The target is the tail-collar fiber protein of Brevibacillus: MAQITTLHARNSYAKALGGDGSFPRVVSLAFGDGGHDPSNVTKDKPIPATQTDLFRRVATLPVEGKSYPADGVVRFSVKLIRDKIPGNAFSEAAIVDDQGKALAIQTFGLKTISPNEEFYYDWEELI

The starting binder is an antibody Fv: VH: QVQLQESGPGLVKPSETLSLTCTVSGFSISGYFLHWVRQAPGKGLEWLGVIYDAEDAKYNTPFTSRLTISVDTSKNQFSLKLSSVTAADTAVYYCARERPNAFDHWGQGTLVTVSS VL: EIVLTQSPDFQSVTPKEKVTITCRASQSVDAFLHWYQQKPDQSPKLLIKHAKILESGIPSRFSGSGSGTDFTLTINSLEAEDAATYYCQQTKNLLVTFGQGTKLEIK

The two are predicted to dock like this:
Amino acid sequence: MAQITTLHARNSYAKALGGDGSFPRVVSLAFGDGGHDPSNVTKDKPIPATQTDLFRRVATLPVEGKSYPADGVVRFSVKLIRDKIPGNAFSEAAIVDDQGKALAIQTFGLKTISPNEEFYYDWEELI
Amino acid sequence: QVQLQESGPGLVKPSETLSLTCTVSGFSISGYFLHWVRQAPGKGLEWLGVIYDAEDAKYNTPFTSRLTISVDTSKNQFSLKLSSVTAADTAVYYCARERPNAFDHWGQGTLVTVSS
Amino acid sequence: EIVLTQSPDFQSVTPKEKVTITCRASQSVDAFLHWYQQKPDQSPKLLIKHAKILESGIPSRFSGSGSGTDFTLTINSLEAEDAATYYCQQTKNLLVTFGQGTKLEIK
Repeated sequence: MAQITTLHARNSYAKALGGDGSFPRVVSLAFGDGGHDPSNVTKDKPIPATQTDLFRRVATLPVEGKSYPADGVVRFSVKLIRDKIPGNAFSEAAIVDDQGKALAIQTFGLKTISPNEEFYYDWEELI
Repeated sequence: QVQLQESGPGLVKPSETLSLTCTVSGFSISGYFLHWVRQAPGKGLEWLGVIYDAEDAKYNTPFTSRLTISVDTSKNQFSLKLSSVTAADTAVYYCARERPNAFDHWGQGTLVTVSS
Repeated sequence: EIVLTQSPDFQSVTPKEKVTITCRASQSVDAFLHWYQQKPDQSPKLLIKHAKILESGIPSRFSGSGSGTDFTLTINSLEAEDAATYYCQQTKNLLVTFGQGTKLEIK
């Protein structure tokens, strides 16, 4: 699995710490199917440090759950069923703020959602 | 193995609705992006649209008012309906499966002629 | 809409020569650019996916290069069976487009 914090997020955090802005609020998770290695779908694809969005975003889902499971950790959750992800497979995810911009991006091997499969996808962010 | 097969009438009258079905085997349609593409005689490939579940399709801009793509998961089939056809809609019609993110399997194609 | 423009439209070629076909996108498609071969009266066949990755079963004389807006399909040492029409395709998003095609014929 590869992960980056976007330039948008880093700039936003710097302004908030300096007192010249607020921390961005996560409102959704985005999913895409372009984050795996196309020659080996079980492997993640390197993410350029300057990437601003998923390689191929196919869905953006509102956060359904939020919790603080440990010190400095926030967890965001969405319920995944096959109809919520176009093509029923994904290999990348992002947390997305109220401006629709990605704050962090992860890539991983292609995950397929079976017809009867239902689960929560959890994103934990450690500050 | 993975197979796709187009079927439907080879001749359609002007102003009527062109209706085609793609029957698939070797995979479940519910897990893939499924596309329709056409090719007028002597011309290039023209993408028509895609479907990925029973109610969510996207269409090429010129076809948004005339084209409907639908799926029947119980029959492992997806279908195309193109209304108000003219001679310009005469083409070979292909169905295709998208494996992320390319069309790895195509049907053999079926010629539909629009003529009085 | 992302427009793909291929060059040349037509080329008459001698066996064993190197052939180069180009595809230019009107905006970046990153590496979501694929190449298809279509022989007369046949459906298209996937040759190259993601600009550079040879599809299983395709001869190694085919290769692809490029990213962003400029892409190339190369046939090193053309065989007679390579006479066909070649299409580039982008799938950067779900609104798919094809290039206009390049027809290769054998001299």

The site consists mostly of loops, around target residues D33 to S39, F55 and R56, and R82 to N88. Binder residues are marked heavy or light, and numbering runs sequentially along each chain. All structures and effects on binding are computed, not measured. Each variant is made from the best design so far, called the parent, and compared with it.

## Heavy 31 and 53

What follows from G to D at heavy position 31 and D to N at heavy position 53? Heavy G31, in CDR-H1, grazes target R82, G87 and N88, while heavy D53, in CDR-H2, lies near the like charge of target D83.

The variant is expected to be a stronger binder and becomes the parent. Heavy D31 forms a salt bridge with target R82, and heavy N53 hydrogen-bonds to the backbone of target I85 and rests against P86. Light I53 loses contact with target S39. Adding an attraction and removing a repulsion may both help, though their effects are not separated.

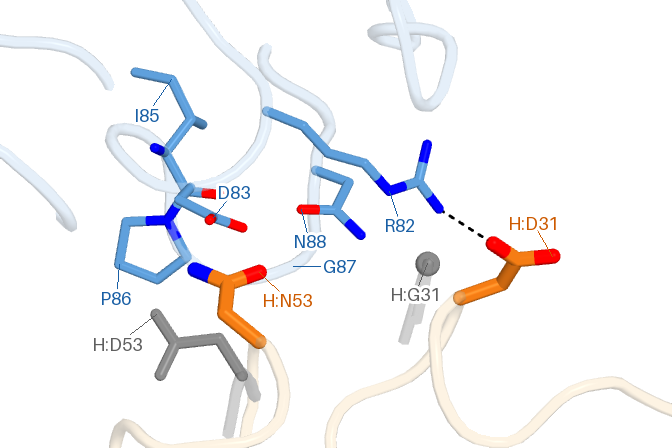
Heavy G31D and D53N beside target R82, D83, I85 and P86, with old side chains gray, new ones orange and target residues blue. Each close-up shows one of several predicted models, with close polar atoms joined by dashes; the discussion ignores those that don't recur across predictions.

## Heavy 101

What does N to Q at heavy position 101 do? This CDR-H3 asparagine hydrogen-bonds to target D33.

The variant is superior by the score, so the replacement stays. Glutamine keeps that bond, reaches the backbone of target D33 and lies against target R56. Its extra methylene probably gives the amide a better reach.

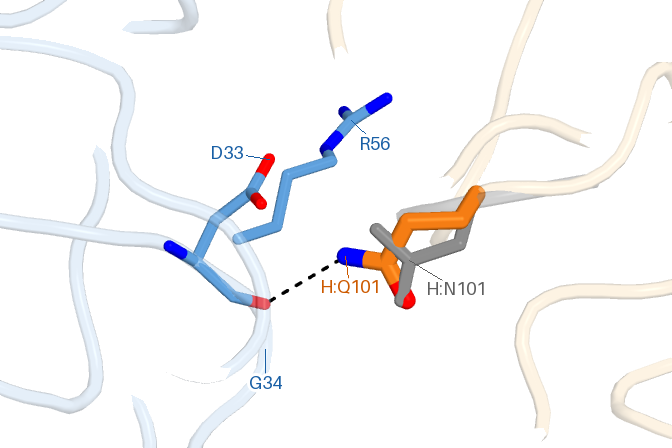
Heavy N101Q beside target D33, G34 and R56.

## Heavy 30 and light 53

How do S to M at heavy position 30 and I to V at light position 53 fare? The backbone of heavy S30 hydrogen-bonds to target N88, and light I53, in CDR-L2, leans on target P38.

A much weaker binder is expected, and the parent stands. The variant cannot be placed reliably on the target, so contacts offer no explanation.

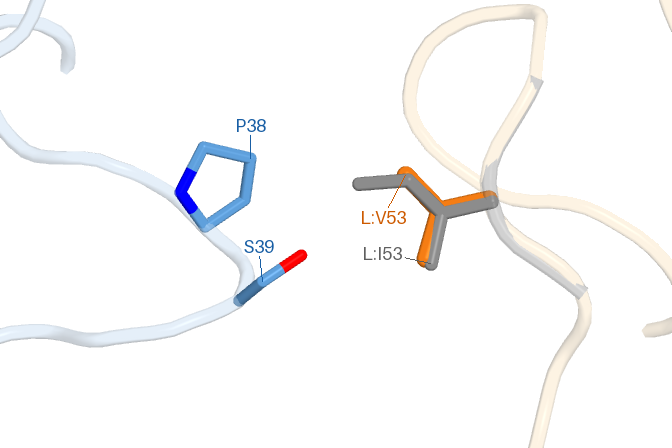
Light I53V, overlaid on the parent's pose, near target P38 and S39.

## Light 30 and 91

What about D to L at light position 30 with T to V at light position 91? Light D30, in CDR-L1, brushes target F55, and the backbone of light T91, in CDR-L3, hydrogen-bonds to target R56.

This pair is far inferior by the score and is dropped. No dependable structure emerges. Valine resembles threonine but lacks its hydroxyl, which might help shape the loop, although either replacement could be responsible.

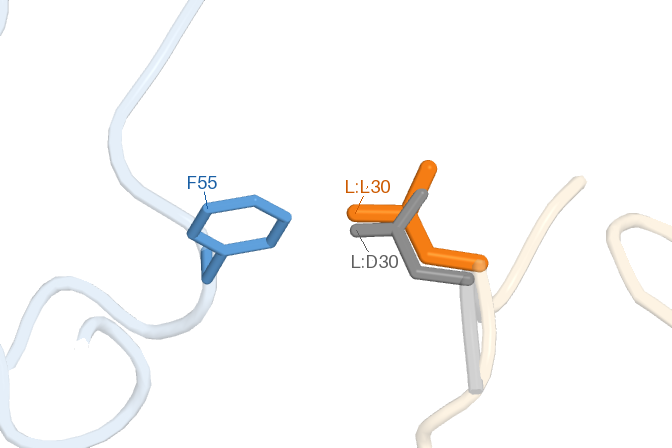
Light D30L, overlaid on the parent's pose, near target F55.

## Heavy 52 and 100

What happens with Y to W at heavy position 52 and P to I at heavy position 100? Heavy Y52 sits against target P86, while heavy P100 only skims target D33 and R56.

The variant is expected to be a much weaker binder and is set aside. Tryptophan still meets target P86 and isoleucine reaches target L110, but light T91 loses its backbone bond to target R56. The added bulk may shift how the antibody sits.

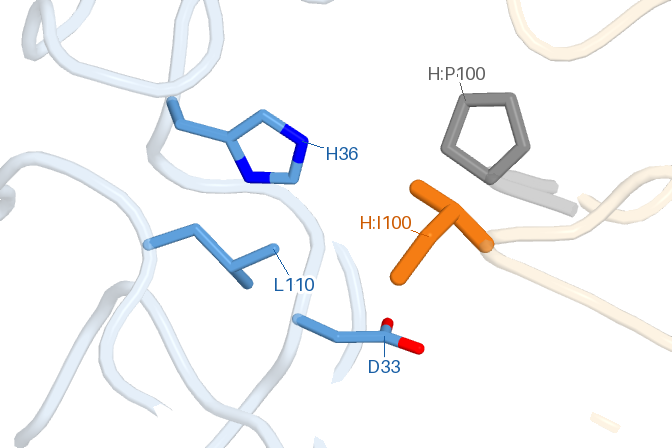
Heavy P100I beside target D33, H36 and L110.

## Light 30 and 93

What comes of D to S at light position 30 and N to S at light position 93? The old residues make only glancing contact, with target F55 and R56 respectively.

By the score the variant is inferior, and the parent remains. Light S30 still brushes target F55, while light S93 has no persistent contact. These small changes do not explain the result.

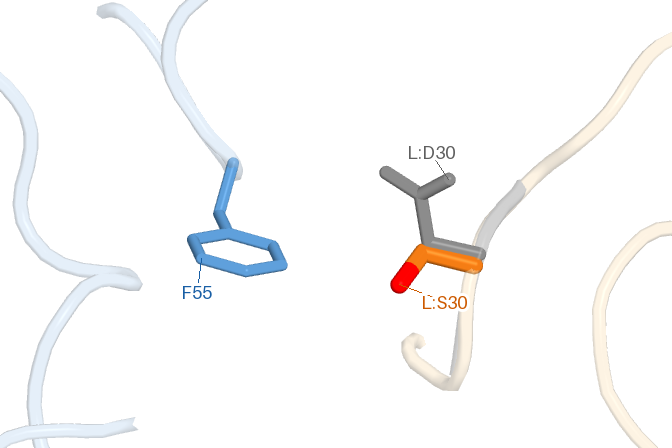
Light D30S beside target F55.

## Heavy 30 and 100

How does the design respond to S to H at heavy position 30 and P to L at heavy position 100? The serine bonds to target N88 through its backbone, and the proline grazes target D33 and R56.

A stronger binder is expected, and this variant becomes the parent. Heavy H30 keeps the backbone bond while also packing against target D83 and hydrogen-bonding to it. Heavy L100 meets target L110, and heavy N53 gains packing with target D83. A donor facing a carboxylate and a hydrophobic pairing are both plausible contributors.

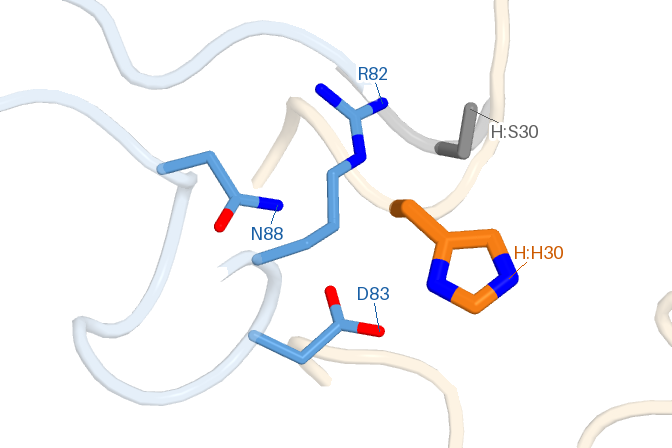
Heavy S30H beside target R82, D83 and N88.

## Heavy 30 and 53

What is the effect of H to S at heavy position 30 with N to D at heavy position 53? The histidine engages target D83 and N88. The asparagine bonds to the backbone of target D83, I85 and G87 and packs against D83 and P86.

The variant is far inferior by the score and is discarded. Heavy S30 retains only the backbone bond to target N88, heavy D53 has no lasting contact, and light T91 loses its bond to target R56. Repulsion from target D83 and the loss of hydrogen bonds probably both matter.

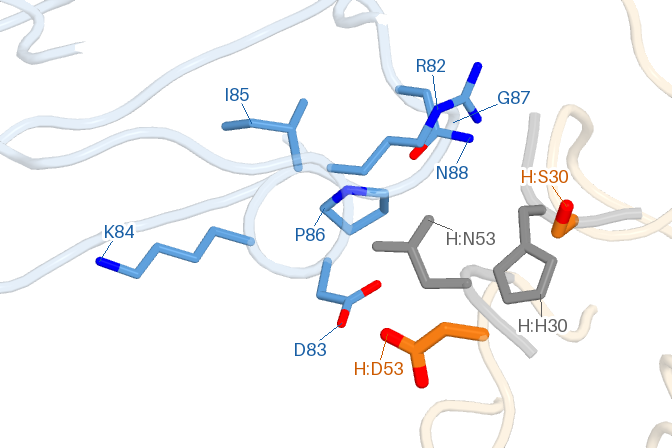
Heavy H30S and N53D beside the target loop from R82 to N88.

## Heavy 31 and 100

Where do D to G at heavy position 31 and L to P at heavy position 100 lead? The aspartate pairs with target R82, and the leucine rests on target L110.

The result is expected to be a much weaker binder, so neither is kept. Its placement is uncertain, but glycine cannot form the salt bridge, and proline probably falls short of target L110.

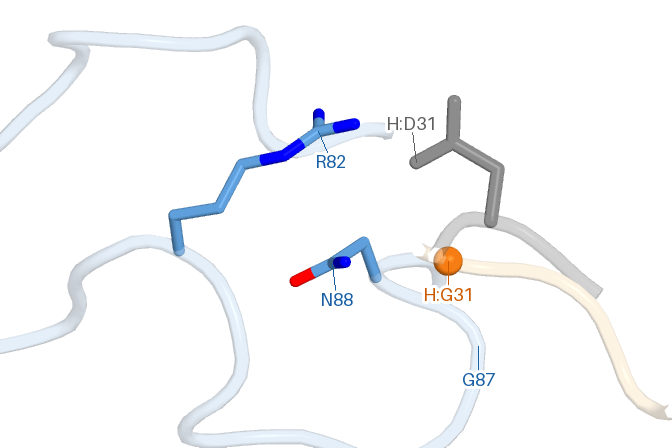
Heavy D31G, overlaid on the parent's pose, near target R82, G87 and N88.

## Heavy 30 and 31

What if H to S at heavy position 30 accompanies D to G at heavy position 31? The histidine contacts target D83 and N88, and the aspartate pairs with target R82.

By the score this variant is far inferior, leaving the parent in place. No trustworthy complex is predicted. CDR-H1 presumably loses its side-chain hold on target R82 and D83.

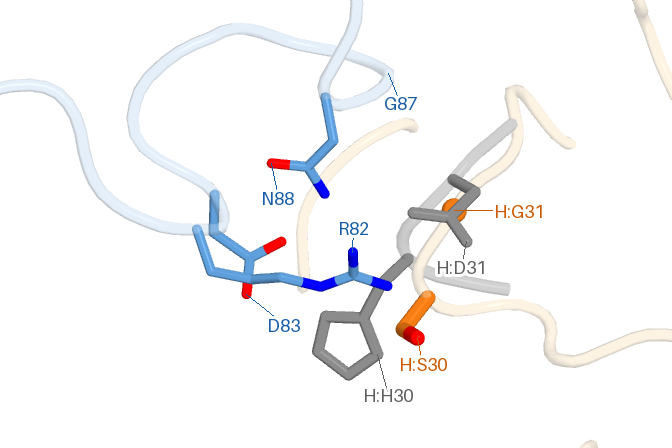
Heavy H30S and D31G, overlaid on the parent's pose, near target R82, D83 and N88.

## Heavy 53 and light 91

How do N to S at heavy position 53 and T to S at light position 91 turn out? The asparagine bonds to the backbone of target D83, I85 and G87, and the threonine's backbone bonds to target R56.

A far weaker binder is expected, and the pair is dropped. Heavy S53 makes no consistent contact, and light S91 merely skims target R56. Serine may be too short to replace the amide, and may also change how CDR-L3 lies.

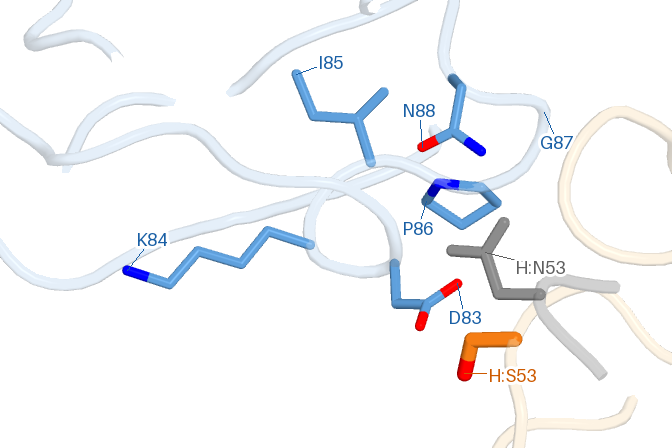
Heavy N53S beside the target loop from D83 to N88.

## Heavy 101 and light 92

What results from Q to Y at heavy position 101 and K to D at light position 92? The glutamine bonds to target D33 and lies against R56, while the lysine bonds to the backbone of target F55.

Far inferior by the score, this variant is not kept. Its binding geometry is unresolved. Tyrosine may be too bulky here, and aspartate's side chain cannot donate a hydrogen bond as lysine's can.

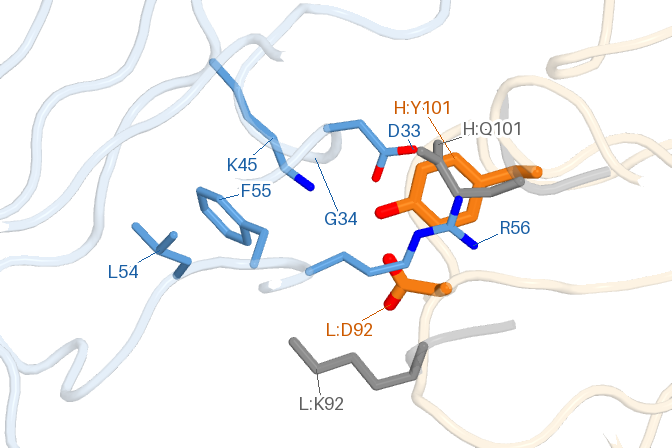
Heavy Q101Y and light K92D near target D33, F55 and R56.

## Heavy 100 and light 94

What do L to E at heavy position 100 and L to K at light position 94 bring? Heavy L100 lies against target L110, and light L94 lightly touches target R56 and V58.

The variant is expected to be a much weaker binder, so the parent continues. New contacts cannot be assigned with confidence. A carboxylate probably suits hydrophobic target L110 poorly, and lysine may be repelled by target R56.

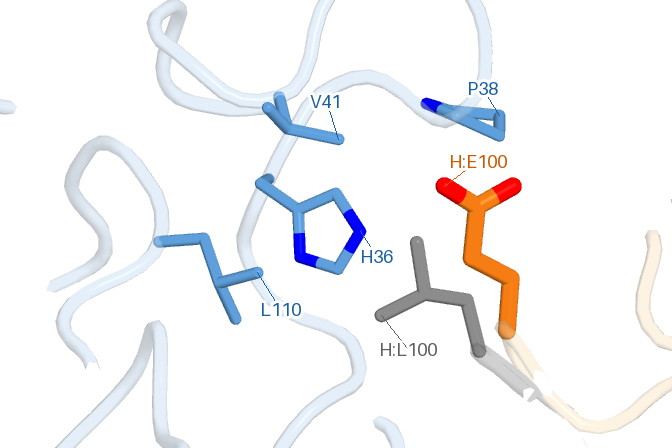
Heavy L100E, overlaid on the parent's pose, near target H36, V41 and L110.

## Heavy 31 and light 91

How about D to T at heavy position 31 with T to H at light position 91? Heavy D31 forms the salt bridge with target R82, and light T91 makes the backbone bond to target R56.

This combination is far inferior by the score and is left behind. It has no reliable predicted arrangement. Lost charge pairing or crowding by histidine could be the cause.

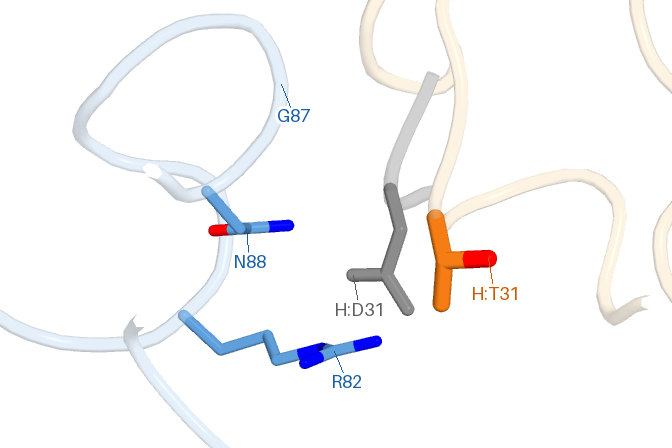
Heavy D31T, overlaid on the parent's pose, near target R82, G87 and N88.

## Heavy 101 again

What does Q to N at heavy position 101 do in this parent? The glutamine bonds to the side chain and backbone of target D33 and rests against target R56.

A weaker binder is expected, so glutamine stays. Asparagine keeps only the side-chain bond to target D33. Heavy L100 trades target L110 for V41, and light F32 gains packing with target R56. The shorter amide again seems to reach less well, and may reposition CDR-H3.

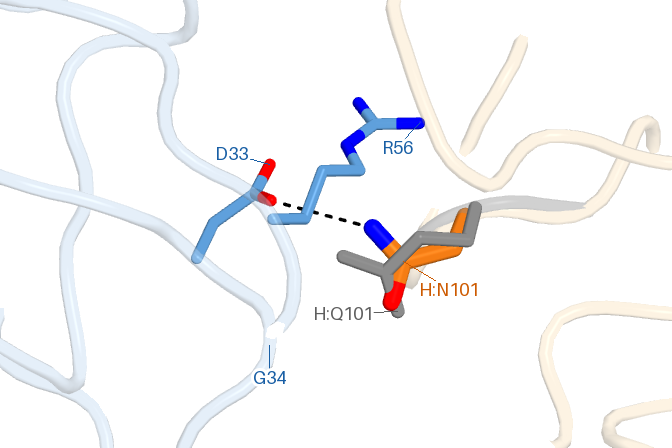
Heavy Q101N beside target D33, G34 and R56.

## What the predictions favor

The best design overall is: VH: QVQLQESGPGLVKPSETLSLTCTVSGFSIHDYFLHWVRQAPGKGLEWLGVIYNAEDAKYNTPFTSRLTISVDTSKNQFSLKLSSVTAADTAVYYCARERLQAFDHWGQGTLVTVSS VL: EIVLTQSPDFQSVTPKEKVTITCRASQSVDAFLHWYQQKPDQSPKLLIKHAKILESGIPSRFSGSGSGTDFTLTINSLEAEDAATYYCQQTKNLLVTFGQGTKLEIK

It carries S to H at position 30, G to D at 31, D to N at 53, P to L at 100 and N to Q at 101, all in the heavy chain. It is expected to be a much stronger binder than the start, with moderate confidence in its predicted interface.

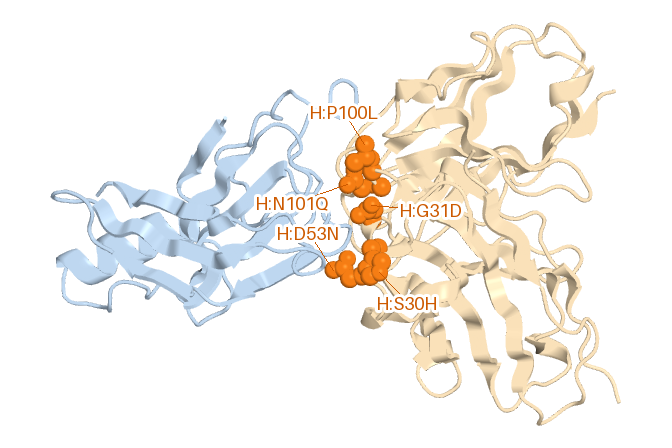
The whole final complex, with the target pale blue, the binder pale orange and side chains that differ from the start as orange spheres.

Along the target loop from R82 to N88, the predictions favor an acid at heavy 31 facing R82, histidine at heavy 30 facing D83, and a neutral amide at heavy 53 for the backbone. Aromatic heavy F33 and Y52 cover target P86. In CDR-H3, they favor leucine at heavy 100 against target L110 and glutamine at heavy 101 against target D33 and R56, with heavy E98 forming a salt bridge to R56. Only the glutamine's benefit is tested in isolation.

The light chain fares best unchanged, with light F32, T91 and K92 engaging target F55 and R56, and light H50 and I53 resting on target P38. The paired replacements suggest avoiding an acid or serine at heavy 53, loss of the acid at heavy 31, a negative charge at heavy 100, bulkier aromatics at heavy 52 or 101, and changes to light T91.